Substitutions in an antibody Fv against a phage protein

Target, a phage protein: MEFNEFKDRAYFFQYINKGPYPDEEEKMKLYSCFCKIYNPSMKDREILKATESKSGLTIIVRSSKTEYLPQTNHLVKIDRGSYSDKLFNIEEIRIDTPDIGYNTVVLSEK

Starting Fv, numbered sequentially along each chain: VH: QVQLVQSGAEVKKPGASVKVSCKAFGYTFTDYDIHWVRQAPGQGLEWVGWIIPGLGDTNYAQKFQGRVTMTRDTSISTAYMELSRLRSDDTAVYYCARLNDDIGAFDIWGQGTMVTVSS VL: DIQMTQSPSSVSASVGDRVTIACRASESIRTVLNWYQQRPGKAPQLLIYAASKLQSGVPSRFSGSGSGTDFTLTINSLQPEDFATYYCQQSYTEPVTFGGGTKLEIK

The predicted pose of the binder on its target:
């Protein structure tokens, strides 16, 4: 019915170097949760344009019960077929937006 | 009920490989990461790595890099851990455990699979 | 890597006693500290997550405290079924690491 249900999973990562060479970088999984997927709003498109991002996506997630909070240096994968092979940068995080207990995360395709 | 059921005990010779299975029941397999943890006889717990069933992505502890492969088959809700070039100090009980990201802990553990490596 | 140090390595106590087990991290892990109970021949079971939060179904005689680097598991009024090994575990960063365990023996 609604494409905006919390049906898809978002996975949050950080890459860290384990050695002096680029191919020794390791992906560290930070968190995962259900999300709602949206087309970027007018505000989100302005953010994406300012960073010269070619394509973007907006997700809404519930606030973590742990201490995890998304940060702009974290990366995202989404478990939906059309996005499952893509890696996203986080461009902006809006806390308790649209409502208390929910956060909005603006994504750009790497 | 929510549970993880592992394959039976294995006896292997040095240099062989072993593949342990971990089947999930009572929950949506692709919603939670699966970690593998081993315990040598009389010893503590040692983390081996994880797999994200929904993505297939993996990460392994440095000690096991190059010898361990984690895979899954989402159609039967089963995760696998394969350890190659076995040696006697790989003798241990191997556990799979479900990570619950909402609480940051392993809330469901398999019963363990004893792998014995002897000449 | 973050080293987790448990003390004591073993403790003998009587039914009804109060037992305290310590866990120290080599660097701050904030509150990302879990406690597991492992009975002989069984898989570990989650007791406490986020340093102080009791997992569903765990008796209230178990409690946890601490933040940063120093953490404590307390068992009030020890029962015969509490005879087990206890492990602390951090998942603040990878690799995930466990304490060496504390074996609780009943006198």
């Amino acid at each position: 019915m609604e494409f905006n249900e919390f049906k898809d999973r978002a996975y949050f990562f950080q890459y860290i170097n384990k050695g002096p060479y680029p191919d020794e970088e390791e992906k560290m999984k930070l968190y995962s949760c259900f999300c709602k997927i949206y087309n970027p709003s007018m505000k989100d498109r302005e953010i994406l344009k300012a960073t010269e991002s070619k394509s973007g996506l907006t997700i809404i997630v519930r606030s973590s019960k742990t201490e995890y909070l998304p940060q702009t240096n974290h990366l995202v994968k989404i478990d939906r077929g059309s996005y499952s092979d893509k890696l996203f940068n986080i461009e902006e995080i809006r806390i308790d937006t649209p409502d208390i207990g929910y956060n909005t995360v603006v994504l750009s395709e790497k | 009920q929510v549970q993880l059921v592992q394959s039976g005990a294995e006896v292997k010779k040095p240099g062989a490989s072993v593949k342990v299975s971990c089947k999930a029941f009572g929950y949506t397999f692709t919603d939670y990461d699966i970690h593998w943890v081993r315990q040598a006889p009389g010893q503590g717990l040692e983390w081996v790595g994880w797999i994200i069933p929904g993505l297939g992505d993996t990460n392994y502890a440095q000690k096991f890099q190059g010898r361990v492969t984690m895979t899954r088959d989402t159609s039967i809700s089963t995760a696998y851990m394969e350890l190659s070039r076995l040696r006697s100090d790989d003798t241990a009980v191997y556990y799979c455990a479900r990570l619950n990201d909402d609480i940051g802990a392993f809330d469901i553990w398999g019963q363990g699979t004893m792998v014995t490596v002897s000449s | 890597d973050i080293q987790m140090t448990q003390s004591p390595s073993s403790v003998s106590a009587s039914v009804g006693d109060r037992v305290t087990i310590a866990c120290r991290a080599s660097e701050s892990i904030r509150t990302v500290l879990n406690w597991y109970q492992q009975r002989p021949g069984k898989a570990p079971q989650l007791l406490i997550y986020a340093a102080s939060k009791l997992q569903s179904g765990v008796p209230s005689r178990f409690s946890g405290s601490g933040s940063g680097t120093d953490f404590t598991l307390t068992i009030n009024s020890l029962q015969p079924e509490d005879f087990a090994t206890y492990y602390c575990q951090q998942s603040y960063t990878e690799p995930v690491t466990f304490g060496g365990g504390t074996k609780l023996e009943i006198k």

Every structure and effect reported here was predicted by computer, not measured.

Candidate 1. VH Asp57 to Glu and VH Ile103 to Leu, applied to the starting Fv, yielded a tighter predicted binder. Glu57 kept the salt bridges to target Lys27 and Lys77 and added packing against Lys77, plausibly through its extra methylene. VH residue 103 only grazed target Thr66 either way, while VL Arg30 and Thr31 lost their contacts with target Glu67. Neither substitution could be credited alone, and both entered the working design.

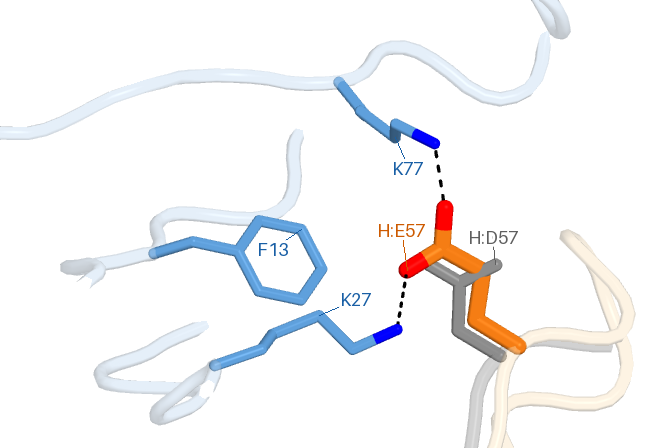
VH Asp57 to Glu, with the old side chain gray, the new one orange, and target Phe13, Lys27 and Lys77 blue. These views use one predicted model apiece and draw its polar contacts as dashes; only those that persist from model to model count as bonds in the text.

Candidate 2. The variant with VH Leu103 to Ile and VL Val96 to Ala showed a loss in predicted affinity. VH residue 103 still skimmed target Thr66, and VL residue 96 had no lasting target contact in either form, so the contacts did not explain the loss.

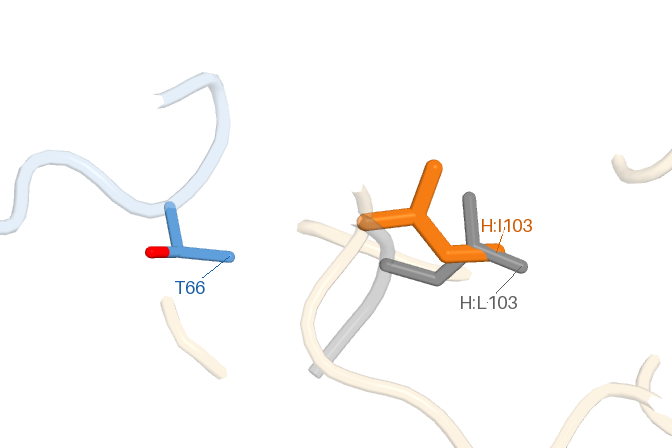
VH Leu103 to Ile beside target Thr66.

Candidate 3. What VH Trp50 to Glu and VH Gly104 to Ser did, basically, was sharply reduce predicted binding. Trp50 had lain against target Lys27 and Lys29, and Gly104 had brushed target Thr66. The variant could not be placed reliably. Losing an aromatic surface for the lysines' hydrocarbon stems may have mattered, though Ser104 could also have contributed.

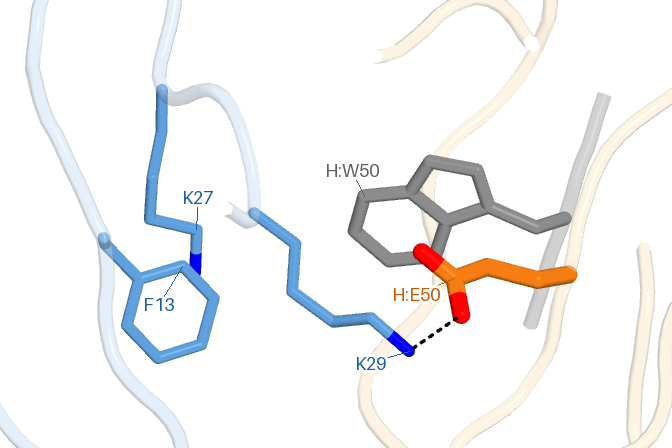
VH Trp50 to Glu with target Phe13, Lys27 and Lys29.

Candidate 4. VH Leu103 to Ile and VH Gly104 to Gln yielded a much looser predicted binder, with no dependable bound structure. Both original residues had made only glancing contact with target Thr66, which left the size of the drop unexplained.

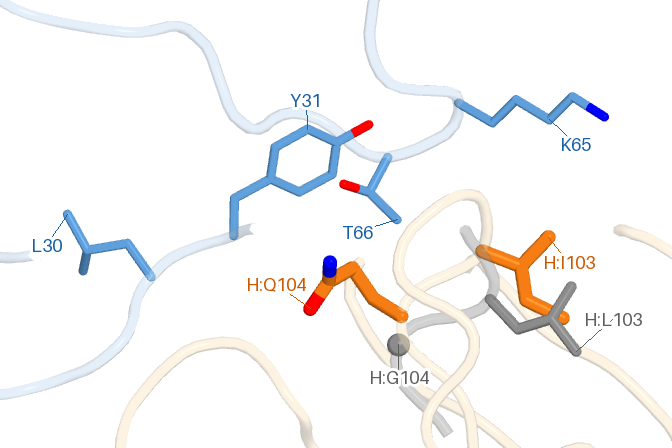
VH Leu103 to Ile and Gly104 to Gln near target Leu30, Tyr31, Lys65 and Thr66.

Candidate 5. The variant with VH Ile52 to Val and VH Leu99 to Trp showed a large loss in computed affinity. Ile52 had rested against target Tyr11 and Phe13, while Leu99 had just reached target Lys29. Valine may have underfilled the aromatic patch, or tryptophan crowded its neighbors, but the modelled complex was too uncertain to tell.

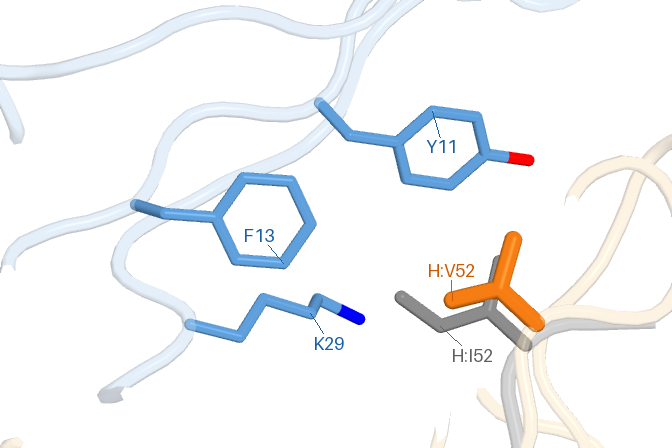
VH Ile52 to Val with target Tyr11, Phe13 and Lys29.

Candidate 6. What VH Asp31 to Trp did was leave predicted binding about as it was. Tryptophan kept the backbone hydrogen bond to target Arg9 and the packing against target Arg9 and Phe34, suggesting that these contacts did not need a negative charge. The working design retained Asp31.

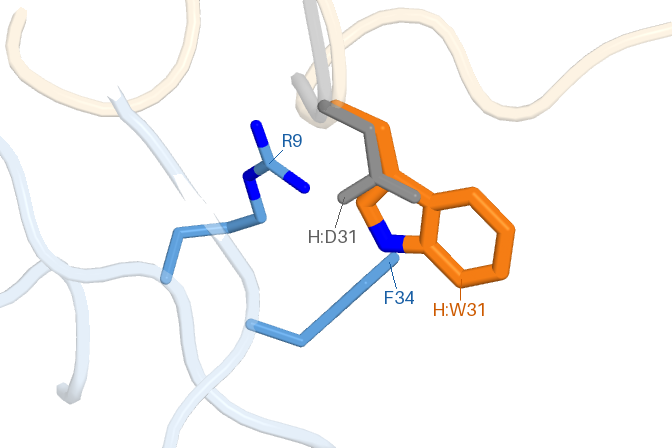
VH Asp31 to Trp beside target Arg9 and Phe34.

Candidate 7. VH Asn59 to Lys and VL Val32 to Leu yielded a tighter predicted binder. Lys59 preserved the hydrogen bond to the backbone of target Lys27 and added packing and a salt bridge with target Glu26, a natural partner for a long, positive side chain. VL residue 32 went from no persistent contact to brushing target Thr66. The salt bridge seemed the likelier cause, although the two came together, and both were carried forward.

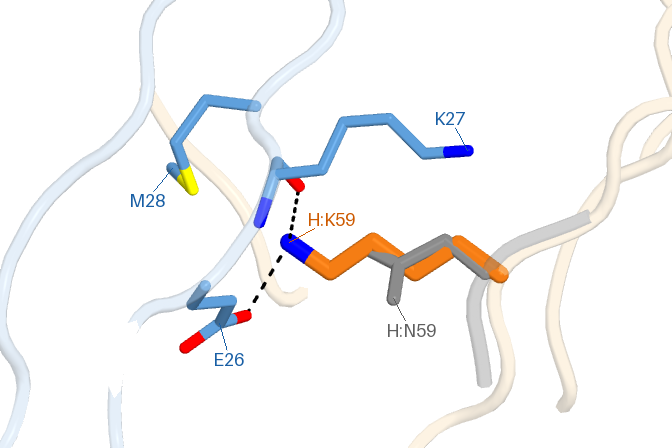
VH Asn59 to Lys with target Glu26, Lys27 and Met28.

Candidate 8. The variant with VH Leu103 to Ile and VL Glu94 to Ile showed a large loss in predicted affinity and had no reliable placement. Leu103 had grazed target Thr66, and Glu94 had leaned on target Met28. A branched, nonpolar residue may have suited VL position 94 poorly despite the neighboring methionine, but its effect was not isolated.

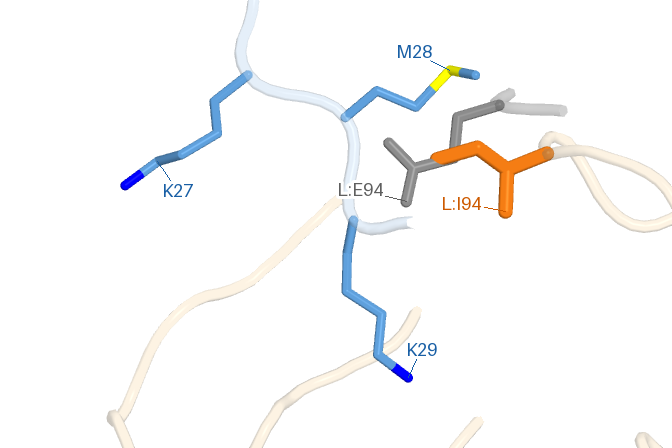
VL Glu94 to Ile with target Lys27, Met28 and Lys29.

Candidate 9. What VH Leu55 to Trp and VH Lys59 to Tyr did was greatly reduce modelled binding, leaving the bound arrangement uncertain. Leu55 had fitted among target Tyr11, Lys77 and Asp79, where tryptophan may have been too bulky. Tyrosine also lacked the charge that had paired Lys59 with target Glu26.

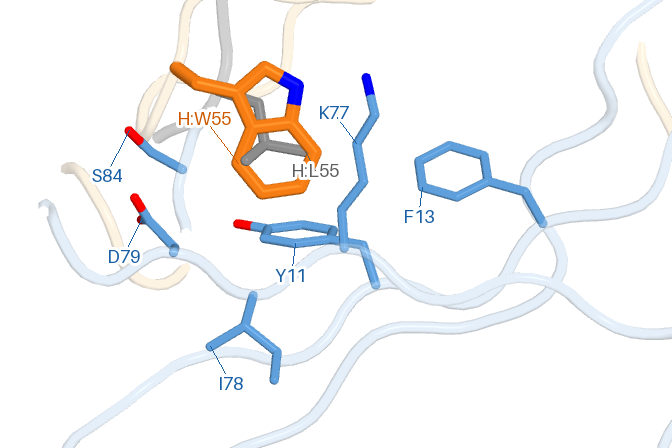
VH Leu55 to Trp among target Tyr11, Phe13, Lys77, Ile78, Asp79 and Ser84.

Candidate 10. VH Glu57 to Tyr and VH Lys59 to Arg yielded a far looser predicted binder, without a trustworthy complex. Tyrosine could not replace the salt bridges to target Lys27 and Lys77, which made it the stronger suspect. Arginine kept the positive charge that had suited target Glu26, but its broader tip might have fitted differently.

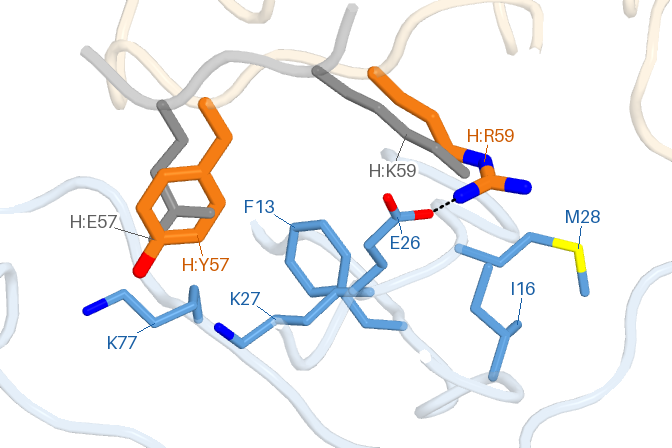
VH Glu57 to Tyr and Lys59 to Arg with target Phe13, Ile16, Glu26, Lys27, Met28 and Lys77.

Candidate 11. The variant with VH Gly54 to Arg and VH Asp102 to Phe showed a loss in predicted affinity. Both positions had been marginal contacts. Arg54 now packed into the interface, with a hydrogen bond to target Tyr11 and a salt bridge to target Asp79, and Phe102 lay against target Ser64 and Lys65. However, Arg54 sat close to the like charge of target Arg9, VH Thr30 lost its backbone hydrogen bond to target Tyr11, and VH Leu55 lost its packing with target Lys77 and Asp79. Those costs apparently outweighed the additions.

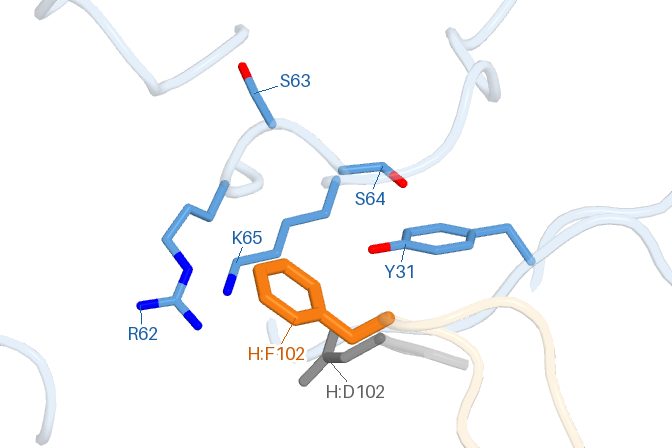
VH Asp102 to Phe near target Tyr31, Arg62, Ser63, Ser64 and Lys65.

Candidate 12. What VH Gly104 to Arg did, basically, was boost predicted binding. Where glycine had scarcely met target Thr66, arginine packed against it and hydrogen-bonded to the backbone of target Leu30. VH Thr58 also gained a backbone hydrogen bond to target Lys27. Arginine's reach and hydrogen-donating tip probably accounted for the gain, and this lone substitution joined the working design.

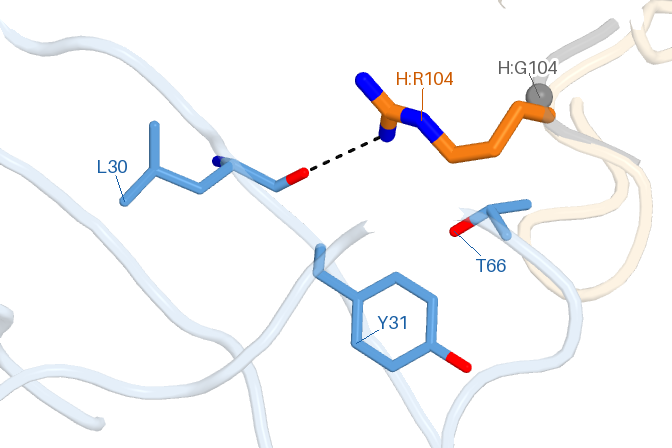
VH Gly104 to Arg with target Leu30, Tyr31 and Thr66.

Candidate 13. VH Asp101 to Trp and VH Arg104 to Ala yielded a much looser predicted binder that could not be positioned with confidence. Asp101 had formed a salt bridge with target Lys29, packed against target Tyr31 and Ser32, and hydrogen-bonded to that serine's side chain and backbone. Tryptophan was unlikely to reproduce this polar network, and alanine lacked arginine's reach toward target Leu30.

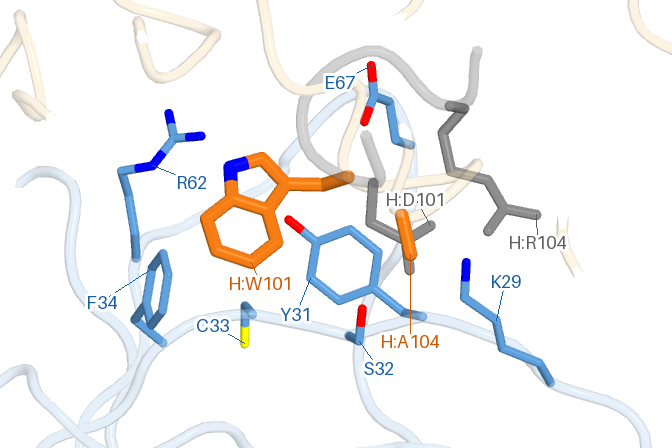
VH Asp101 to Trp and Arg104 to Ala with target residues including Lys29, Tyr31 and Ser32.

Candidate 14. The variant with VH Asp31 to Glu and VH Asp102 to Thr showed a loss in computed affinity. Glu31 kept the contacts with target Arg9 and Phe34. Thr102 still skimmed target Thr66 but no longer Tyr31 or Lys65, and VL Glu94 lost a hydrogen bond to the backbone of target Lys29. This pointed tentatively to an indirect effect of VH position 102.

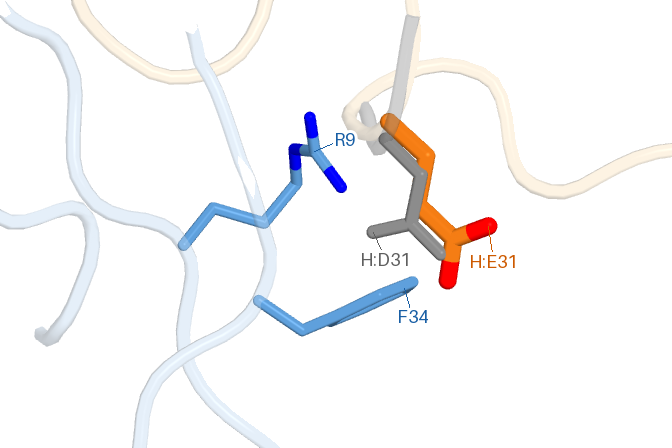
VH Asp31 to Glu beside target Arg9 and Phe34.

Candidate 15. What VH Ile52 to Phe and VH Lys59 to Asn did was cut predicted binding steeply, and no credible complex emerged. Phenylalanine may have been too large for isoleucine's place against target Tyr11 and Phe13, while asparagine gave up the charge pairing with target Glu26.

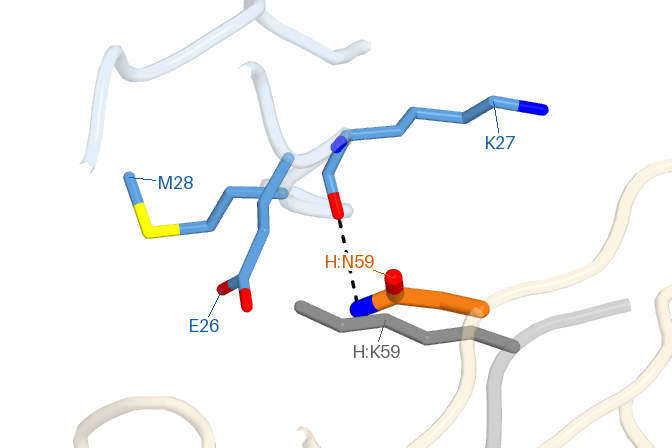
VH Lys59 to Asn with target Glu26, Lys27 and Met28.

Candidate 16. VH Asp33 to Thr and VH Arg104 to Asn yielded a looser predicted binder. Thr33 reduced a salt bridge with target Lys29 to a faint contact, and Asn104 lost the bond to target Leu30 and only brushed target Thr66. Hydrogen bonds from VH Thr58 to target Lys27 and VL Glu94 to target Lys29 also disappeared. New contacts elsewhere, with target Lys18, Lys29 and Lys65, evidently did not compensate.

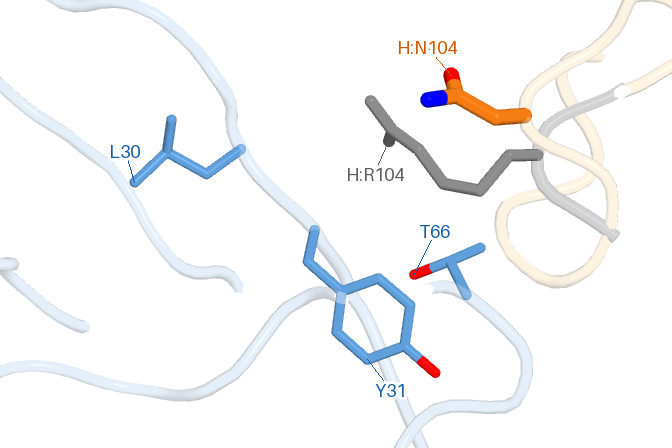
VH Arg104 to Asn with target Leu30, Tyr31 and Thr66.

Candidate 17. The variant with VL Thr31 to Gln and VL Leu32 to Phe showed essentially no change in predicted affinity. Gln31 grazed target Thr66 and Glu67 where threonine had made no stable contact, and Phe32, like leucine, just reached Thr66. VH Asp102 gained packing with target Lys65, while VH Asp101 lost its bond to the backbone of target Ser32, perhaps an even trade. Neither substitution was kept.

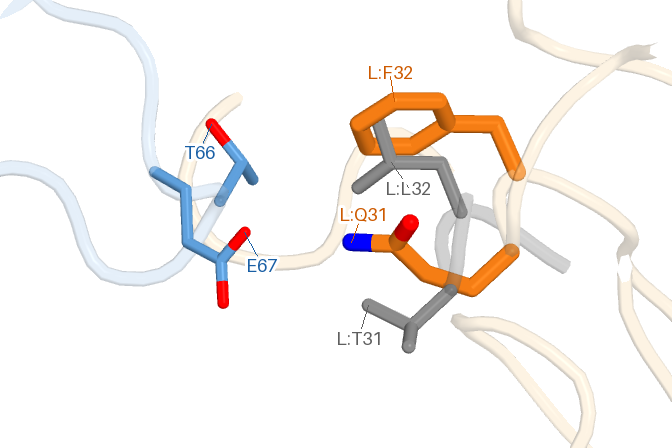
VL Thr31 to Gln and Leu32 to Phe near target Thr66 and Glu67.

Candidate 18. What VH Lys59 to Asn and VH Asn100 to Asp did was reduce predicted binding. Asn59 still bonded to the backbone of target Lys27 but lost the packing and salt bridge with target Glu26, a likely cause. VH residue 100 made no consistent target contact either way, though it could have acted indirectly. Hydrogen bonds from VH Thr58 to target Lys27 and VH Arg104 to target Leu30 were also lost.

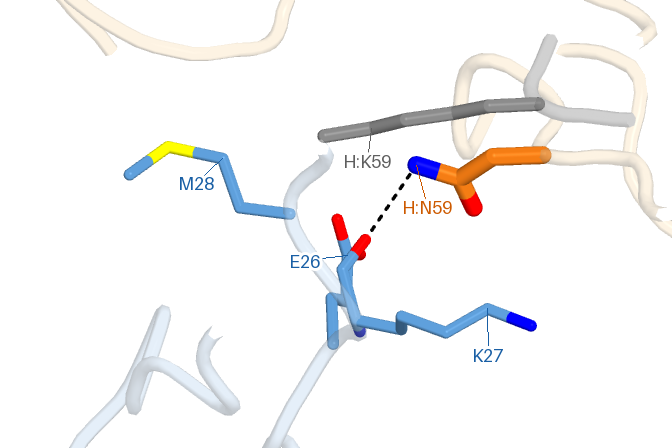
VH Lys59 to Asn beside target Glu26, Lys27 and Met28.

The best design was candidate 12, predicted to bind far better than the start. It carried VH Asp57 to Glu, Asn59 to Lys, Ile103 to Leu and Gly104 to Arg, plus VL Val32 to Leu.

Final Fv: VH: QVQLVQSGAEVKKPGASVKVSCKAFGYTFTDYDIHWVRQAPGQGLEWVGWIIPGLGETKYAQKFQGRVTMTRDTSISTAYMELSRLRSDDTAVYYCARLNDDLRAFDIWGQGTMVTVSS VL: DIQMTQSPSSVSASVGDRVTIACRASESIRTLLNWYQQRPGKAPQLLIYAASKLQSGVPSRFSGSGSGTDFTLTINSLQPEDFATYYCQQSYTEPVTFGGGTKLEIK

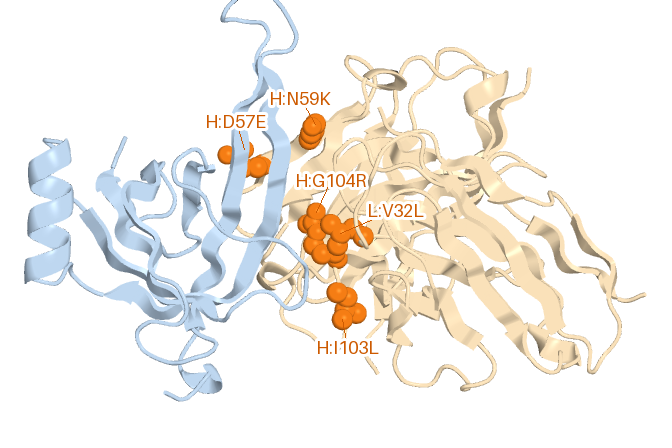
The whole final complex, with the target pale blue, the binder pale orange, and side chains that differ from the start as orange spheres.

Overall, the predictions favored matching the charges along the target's strands: acids at VH 33 and 101 for target Lys29, glutamate at VH 57 for target Lys27 and Lys77, and lysine at VH 59 for target Glu26. Arginine at VH 104, reaching the backbone of target Leu30, was the only gain traced to a single substitution. Paired substitutions suggested keeping aromatic VH Trp50 against target Lys29, medium-sized aliphatic VH Ile52 and Leu55 around target Tyr11, and VL Glu94 beside target Met28. VH 31 and VL 31 and 32 accepted larger residues without predicted benefit. The predictions argued against removing salt bridges, resizing the residues at the target's aromatic patch, or adding contacts that put a positive charge beside target Arg9.